Variants of a minibinder against a cofactor biosynthesis protein

The target is a dinitrogenase iron-molybdenum cofactor biosynthesis domain-containing protein from Clostridia.

Target sequence: MKIAVASTGNHVARHFALCEKFCIFTVYSGKITKESEISNPGFRPAEIPAYLESQKVNVVLCGSLGSQTEELLHKKRIETKTGIIGESRTVALDYLRQIRNRKEEDGAGGMEKESDGVCFK

Starting binder: SISLEELRELLIKRLRKKKDGKSLEEFRRFARKVMENLLEEFKGENPSEFEDFFEFNGPEITEEVFKELEAERASQ

Structure prediction before any mutation:
């Protein structure tokens, strides 16, 4: 699983469209095993969702996000968590705790995340 | 309320206030701060629409303004 945090510096960017980079956290067996950064690819508006899909991102953590942009991400099977404030690594760890708690409630034994296309809040 | 056309014009006006010969990358960083400030100024009005507008158009507007300022600076 790959978590992308729309970031400026070490912190979640207030606005997805205006982030400097995506901090990418690769998760295996419920733990972050790799951390990397991808500079915001620049200047083509609707191409960010396609770019994140090409990087096999599963979920985006961000501050605010336009409705049309969120729809494009969801069409590409990328989940969104909006309204996030804080340090990018910390919010990724908090997300992992949240999905672990949901997994325990569902009784699922796998590392799979179940989603019916609804943004994980 | 402000229309998207008015938002575009306001963005251009604020970007043009920067008169120094910064690199394109430095100008892009400045432009993102300007767009961020505009989103905060108008956060009570269609914020999703304004965010999508900047997502879709912000980079091109930024580059066009940069090129215009470079041309004007070269002619002075």
């Amino acid at each position: 699983m790959k978590i992308a945090v729309a970031s400026t510096g070490n912190h979640v960017a207030r606005h997805f469209a205006l982030c400097e980079k995506f901090c990418i956290f690769t998760v295996y067996s419920g733990k972050i095993t790799k951390e990397s950064e991808i500079s915001n690819p620049g200047f083509r508006p609707a191409e960010i969702p396609a770019y994140l899909e090409s990087q096999k991102v599963n979920v985006v953590l961000c501050g605010s996000l336009g409705s049309q942009t969120e729809e494009l991400l969801h069409k590409k099977r990328i989940e969104t968590k909006t309204g996030i404030i804080g340090e990018s690594r910390t919010v990724a760890l908090d997300y992992l705790r949240q999905i672990r708690n949901r997994k325990e409630e569902d009784g699922a034994g796998g590392m799979e995340k179940e989603s019916d296309g609804v943004c994980f809040k | 309320s402000i229309s998207l056309e008015e938002l575009r014009e306001l963005l251009i006006k604020r970007l043009r206030k920067k008169k120094d010969g910064k690199s394109l990358e430095e100008f892009r960083r400045f432009a993102r701060k300007v767009m961020e400030n505009l989103l905060e100024e108008f956060k009570g009005e269609n914020p999703s629409e304004f965010e999508d507008f900047f997502e879709f158009n912000g980079p091109e507007i930024t580059e066009e303004v940069f090129k215009e300022l470079e041309a004007e600076r070269a002619s002075q």

All structures and effects on binding described here are computed predictions, not laboratory measurements.

Grafting E to H at position 51 onto the starting binder loosens its predicted grip. E51, in the binder's third helix, hydrogen bonds to target H15 and S64 and to the backbone of target L65 and G66. The mutant cannot be placed reliably on the target. Histidine probably lacks the reach and the paired acceptor oxygens that let glutamate link these loops. The starting binder remains the current lead.

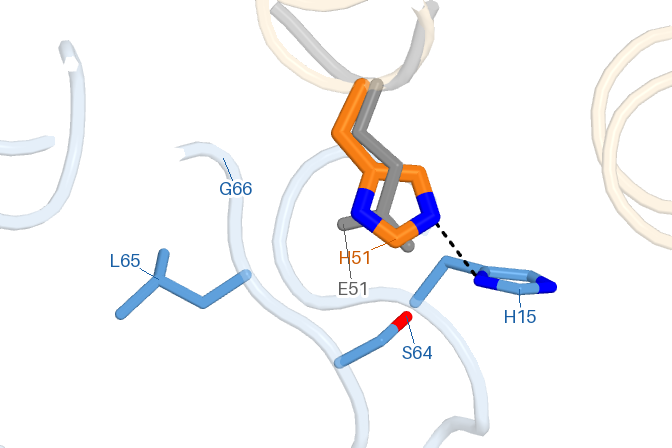
E to H at binder position 51, with the old side chain gray, the new one orange, and target H15, S64, L65 and G66 blue. In every panel, a dashed line is a polar contact in that particular model; some don't hold up in repeat predictions, and the text doesn't count them.

Logged against the current lead, E to F at position 51 is predicted to bind worse. Again no dependable bound arrangement emerges. A phenyl ring cannot make glutamate's hydrogen bonds, which likely matters in such a polar site.

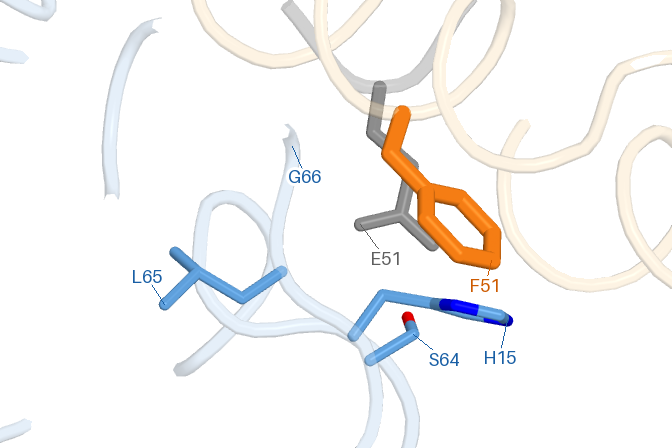
E to F at binder position 51, beside target H15, S64, L65 and G66.

According to the structural model, E to R at position 36 decreases binding. E36, in the binder's second helix, forms a salt bridge with target R14 and rests against target H15. The mutant's placement is uncertain, but reversing the charge would plausibly turn attraction to R14 into repulsion.

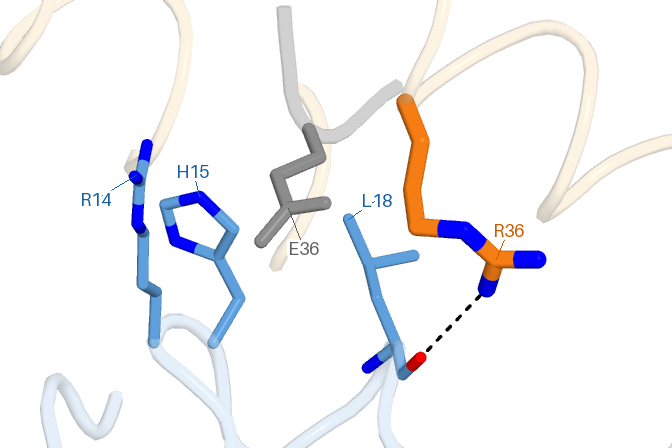
E to R at binder position 36, with target R14, H15 and L18.

Should E to D at position 40 be adopted, the target is expected to be held more tightly. Either acid at this second-helix position forms a salt bridge with target R14, and elsewhere binder R28 gains a hydrogen bond to the backbone of target P41. The shorter side chain may hold the charge pair with less flexibility, or let the helix settle differently. This mutant becomes the current lead.

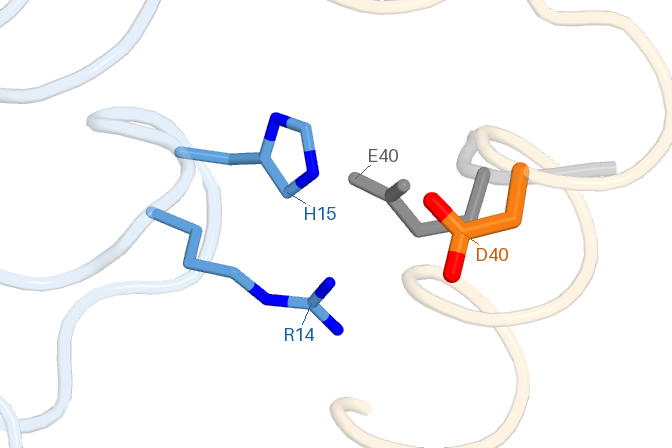
E to D at binder position 40, with target R14 and H15.

For the mutant with S to T at position 48, the computed strength of binding shrinks. S48, in the binder's third helix, hydrogen bonds to both the side chain and the backbone of target S67. Threonine only grazes target L65, G66 and S67. It keeps a hydroxyl, but its extra methyl may stop that group from lining up.

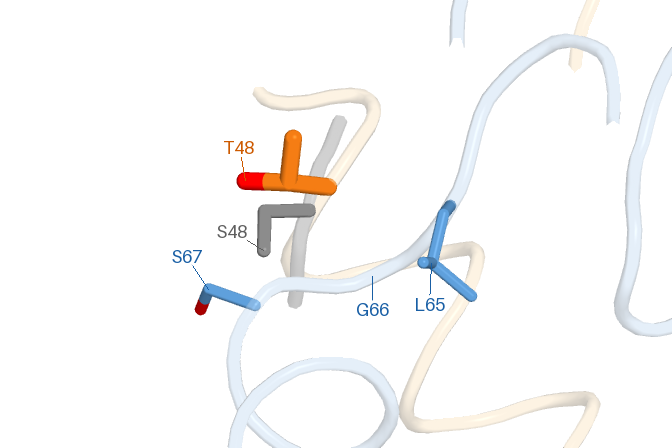
S to T at binder position 48, near target L65, G66 and S67.

Predicted affinity for the mutant with N to I at position 57 goes down sharply. N57, in the binder's third helix, has no lasting contact with the target, and the mutant has no well-defined placement, so contacts do not explain the loss. An effect on the binder's own fold is possible.

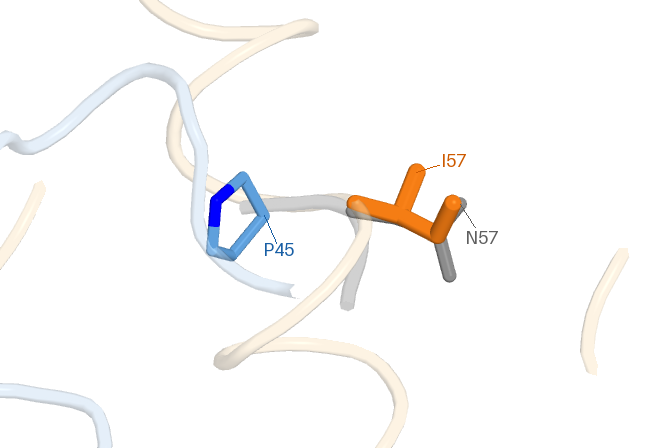
N to I at binder position 57, with target P45.

Grafting T to I at position 62 onto the current lead improves its modelled grip. Neither residue at this third-helix position touches the target consistently, so the interface offers no explanation. Isoleucine is more hydrophobic and generally suits a helix better than threonine, and it may steady the binder. The change is carried forward alongside D40.

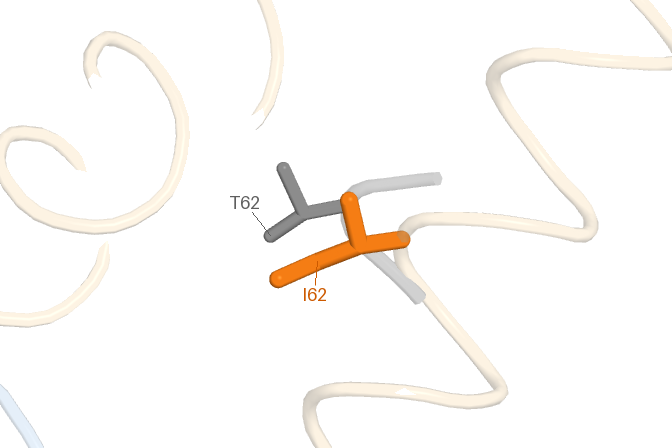
T to I at binder position 62, with no target residue close enough to be drawn.

Set against the current lead, L to T at position 39 is predicted to bind far worse. L39, in the binder's second helix, lies against target H15, and with threonine the model cannot settle on a complex. The shorter, more polar side chain probably covers the histidine ring poorly and may also weaken the helix.

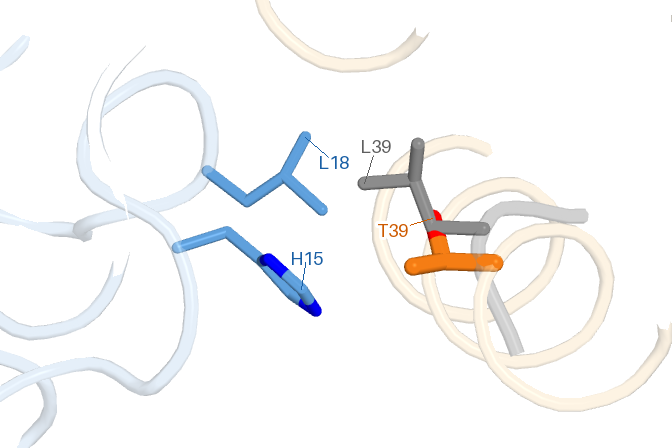
L to T at binder position 39, with target H15 and L18.

In the structural model, P to Y at position 59 leaves binding about the same. P59, in the binder's third helix, sits against target F43, while tyrosine reaches both F43 and target P45. The wider contact brings no clear benefit, suggesting that extra packing here counts for little. The current lead keeps proline.

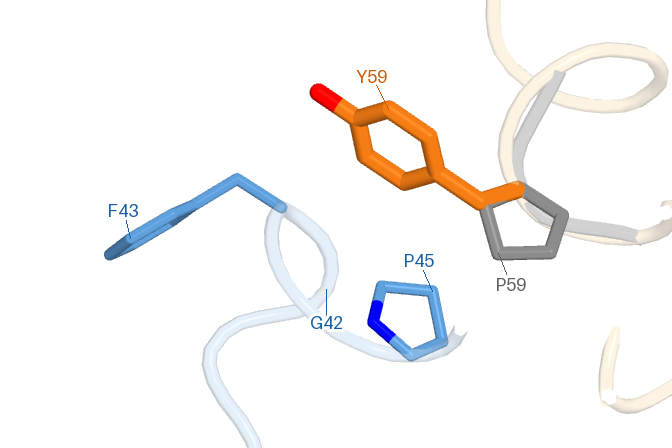
P to Y at binder position 59, with target G42, F43 and P45.

Should S to V at position 48 be adopted, the target is predicted to be held much more weakly. Valine leans on target G66 and S67, and binder E51 gains packing against target H15, but serine's hydrogen bonds to S67 are gone. Nonpolar contact appears to be a poor substitute for them.

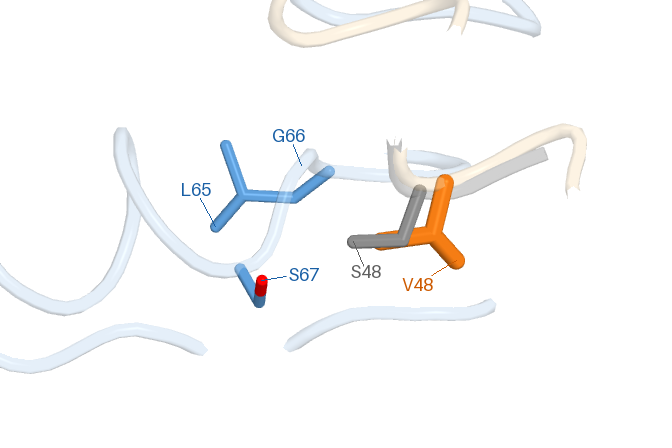
S to V at binder position 48, near target L65, G66 and S67.

With S to Q at position 48, the modelled strength of binding shrinks greatly. Glutamine lies against target G66 without bonding to target S67, and binder E51 again picks up packing on target H15. Glutamine is polar but probably too long for this spot. Taken with threonine and valine, it suggests that the site needs a small side chain with a precisely placed hydroxyl.

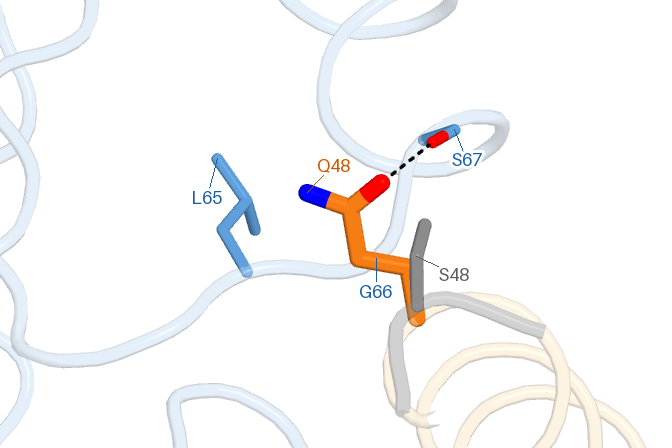
S to Q at binder position 48, near target L65, G66 and S67.

Predicted affinity for the mutant with L to Y at position 39 falls steeply. Tyrosine keeps leucine's contact with target H15 and adds target L18. Binder E36 also gains contact with L18, while binder E51 presses against target H15 and L65 but loses its hydrogen bond to the L65 backbone. The bulky ring may disturb the neighbouring polar network. Since threonine also fares badly, leucine's intermediate size and nonpolar character seem to fit best.

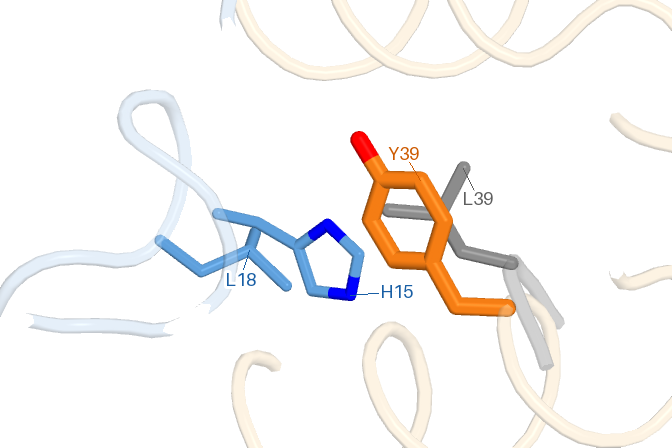
L to Y at binder position 39, with target H15 and L18.

Introducing F to L at position 27 into the current lead greatly loosens its predicted grip. F27, in the binder's second helix, makes no persistent contact with the target, and the mutant's binding arrangement is unresolved. Contacts give no reason for the drop, though the aromatic ring may help hold the binder's helices together.

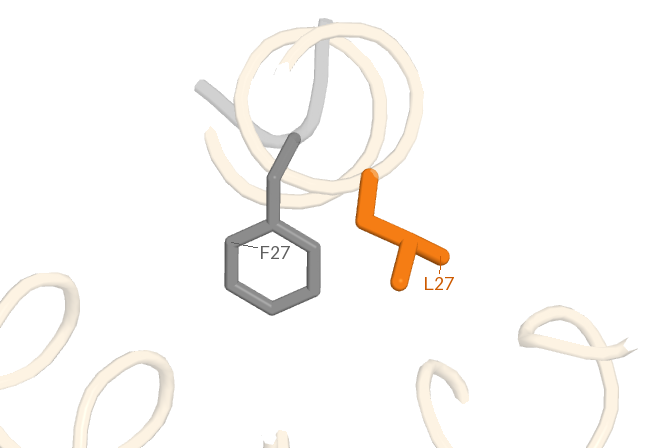
F to L at binder position 27, with the mutant laid onto the earlier design's pose and no target residue near enough to draw.

Compared with the current lead, E to R at position 55 is computed to bind far worse. In the lead, this third-helix glutamate rests on target F16. Arginine extends across target F16, A17, P45, P49 and T69 and hydrogen bonds to the P45 backbone. Binder E36 and E51 gain some packing, but E51 trades its hydrogen bonds to target H15 and the L65 backbone for a bond to the F16 backbone. A positive charge in a largely nonpolar pocket, together with the disturbance of E51, probably outweighs the added contact.

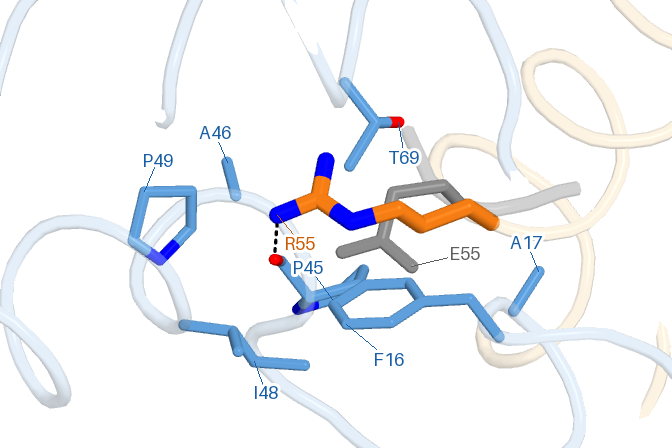
E to R at binder position 55, among target residues including F16, A17, P45, P49 and T69.

According to the structural model, E to F at position 55 increases binding. Where glutamate meets only target F16, phenylalanine nestles among target F16, A17, P45, I48 and T69. Binder E51 gains packing on target H15 and keeps its hydrogen bonds. The ring fills much the same pocket as arginine, so the difference likely lies in being hydrophobic and sparing the polar network. F55 joins D40 and I62 in the current lead.

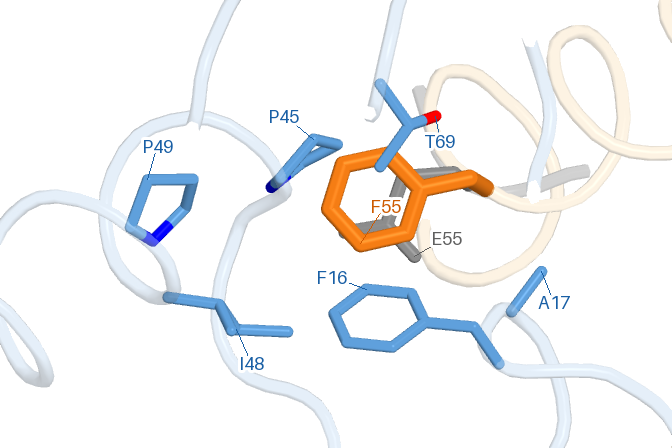
E to F at binder position 55, among target F16, A17, P45, I48, P49 and T69.

If F to Q at position 56 is adopted, the target is expected to be held more weakly. F56, in the binder's third helix, fits against target P45, Q68 and L72, whereas glutamine merely brushes P45. A flexible polar side chain seems unable to replace the ring's broad nonpolar surface.

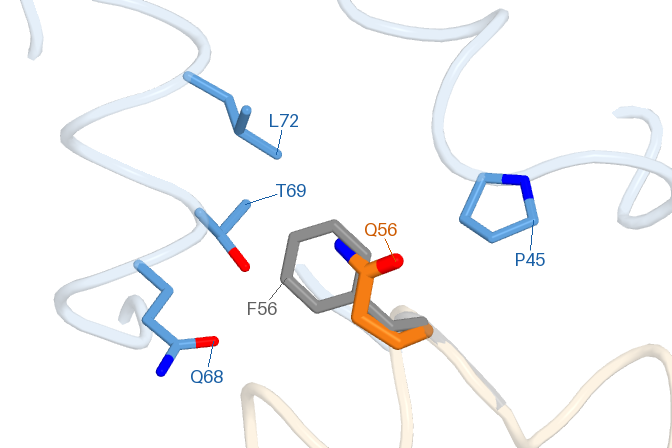
F to Q at binder position 56, with target P45, Q68, T69 and L72.

For E to H at position 51, now made in the lead carrying D40, F55 and I62, the predicted strength of binding shrinks. Histidine keeps a hydrogen bond to target H15 and still lies against H15 and target S64, but the bonds to S64 and the backbone of target L65 disappear. This supports the inference that glutamate's value lies in tying the target's loops together.

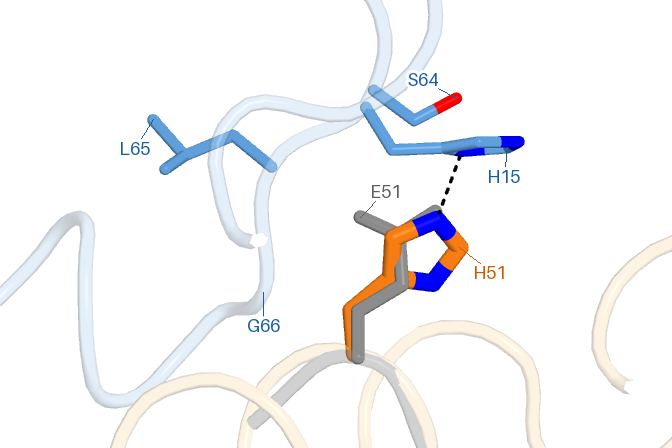
E to H at binder position 51, beside target H15, S64, L65 and G66.

Predicted affinity for the mutant with F to E at position 56 goes down. Glutamate makes only glancing contact with target P45 and Q68 and loses target L72. As with glutamine, the likely cost is lost hydrophobic packing, and the current lead keeps phenylalanine.

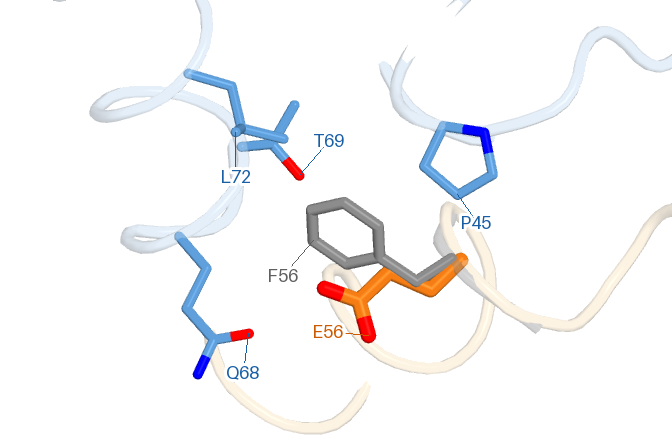
F to E at binder position 56, with target P45, Q68, T69 and L72.

The best design of the series carries E to D at position 40, E to F at position 55 and T to I at position 62. It is predicted to bind far better than the starting binder, and its interface is modelled with confidence.

Final binder: SISLEELRELLIKRLRKKKDGKSLEEFRRFARKVMENLLDEFKGENPSEFEDFFFFNGPEIIEEVFKELEAERASQ

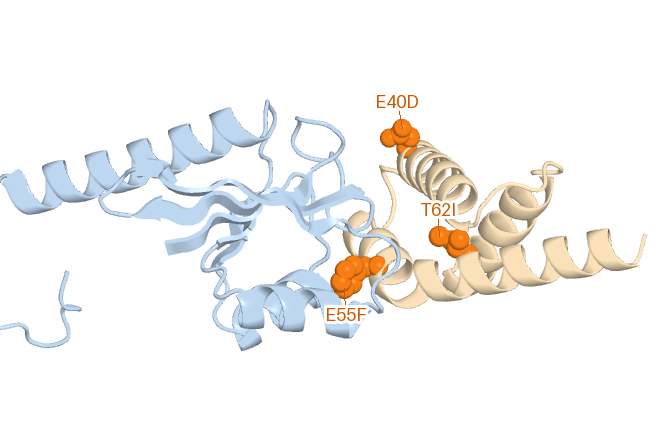
The whole final complex, with the target pale blue, the binder pale orange and the side chains that differ from the start as orange spheres.

The predictions favor a binder whose third helix sets precise polar contacts beside a hydrophobic patch. On the polar side, they favor serine at position 48 for bonding to target S67, and glutamate at 51 for linking target H15, S64 and the L65 backbone. Binder D52, which is not varied, bonds to the backbone of target S67, Q68 and T69 at the start of a helix, where a negative charge is generally welcome. On the hydrophobic side, they favor phenylalanine at 55 in the pocket lined by target F16, A17, P45, I48 and T69, and phenylalanine at 56 against target P45, Q68 and L72.

On the binder's second helix, the predictions favor acids facing target R14, with glutamate at 36 and aspartate at 40, and leucine at 39 against target H15. Binder M35 rests on target L18, and binder R28 and R32 bond to the backbone of target P41 and N40 respectively, though no mutant tests them. Binder F27, N57 and I62 are each preferred to the alternative tried, perhaps for the sake of the fold.

The changes to avoid, by these predictions, are a positive charge at binder position 36 or 55, anything bulkier than serine at 48, a ring at 51, a polar side chain at 56, and a small polar or large aromatic residue at 39. Extra contact alone does not raise predicted affinity, and it appears to help most when it matches the chemistry of the site and leaves the neighbouring hydrogen bonds intact.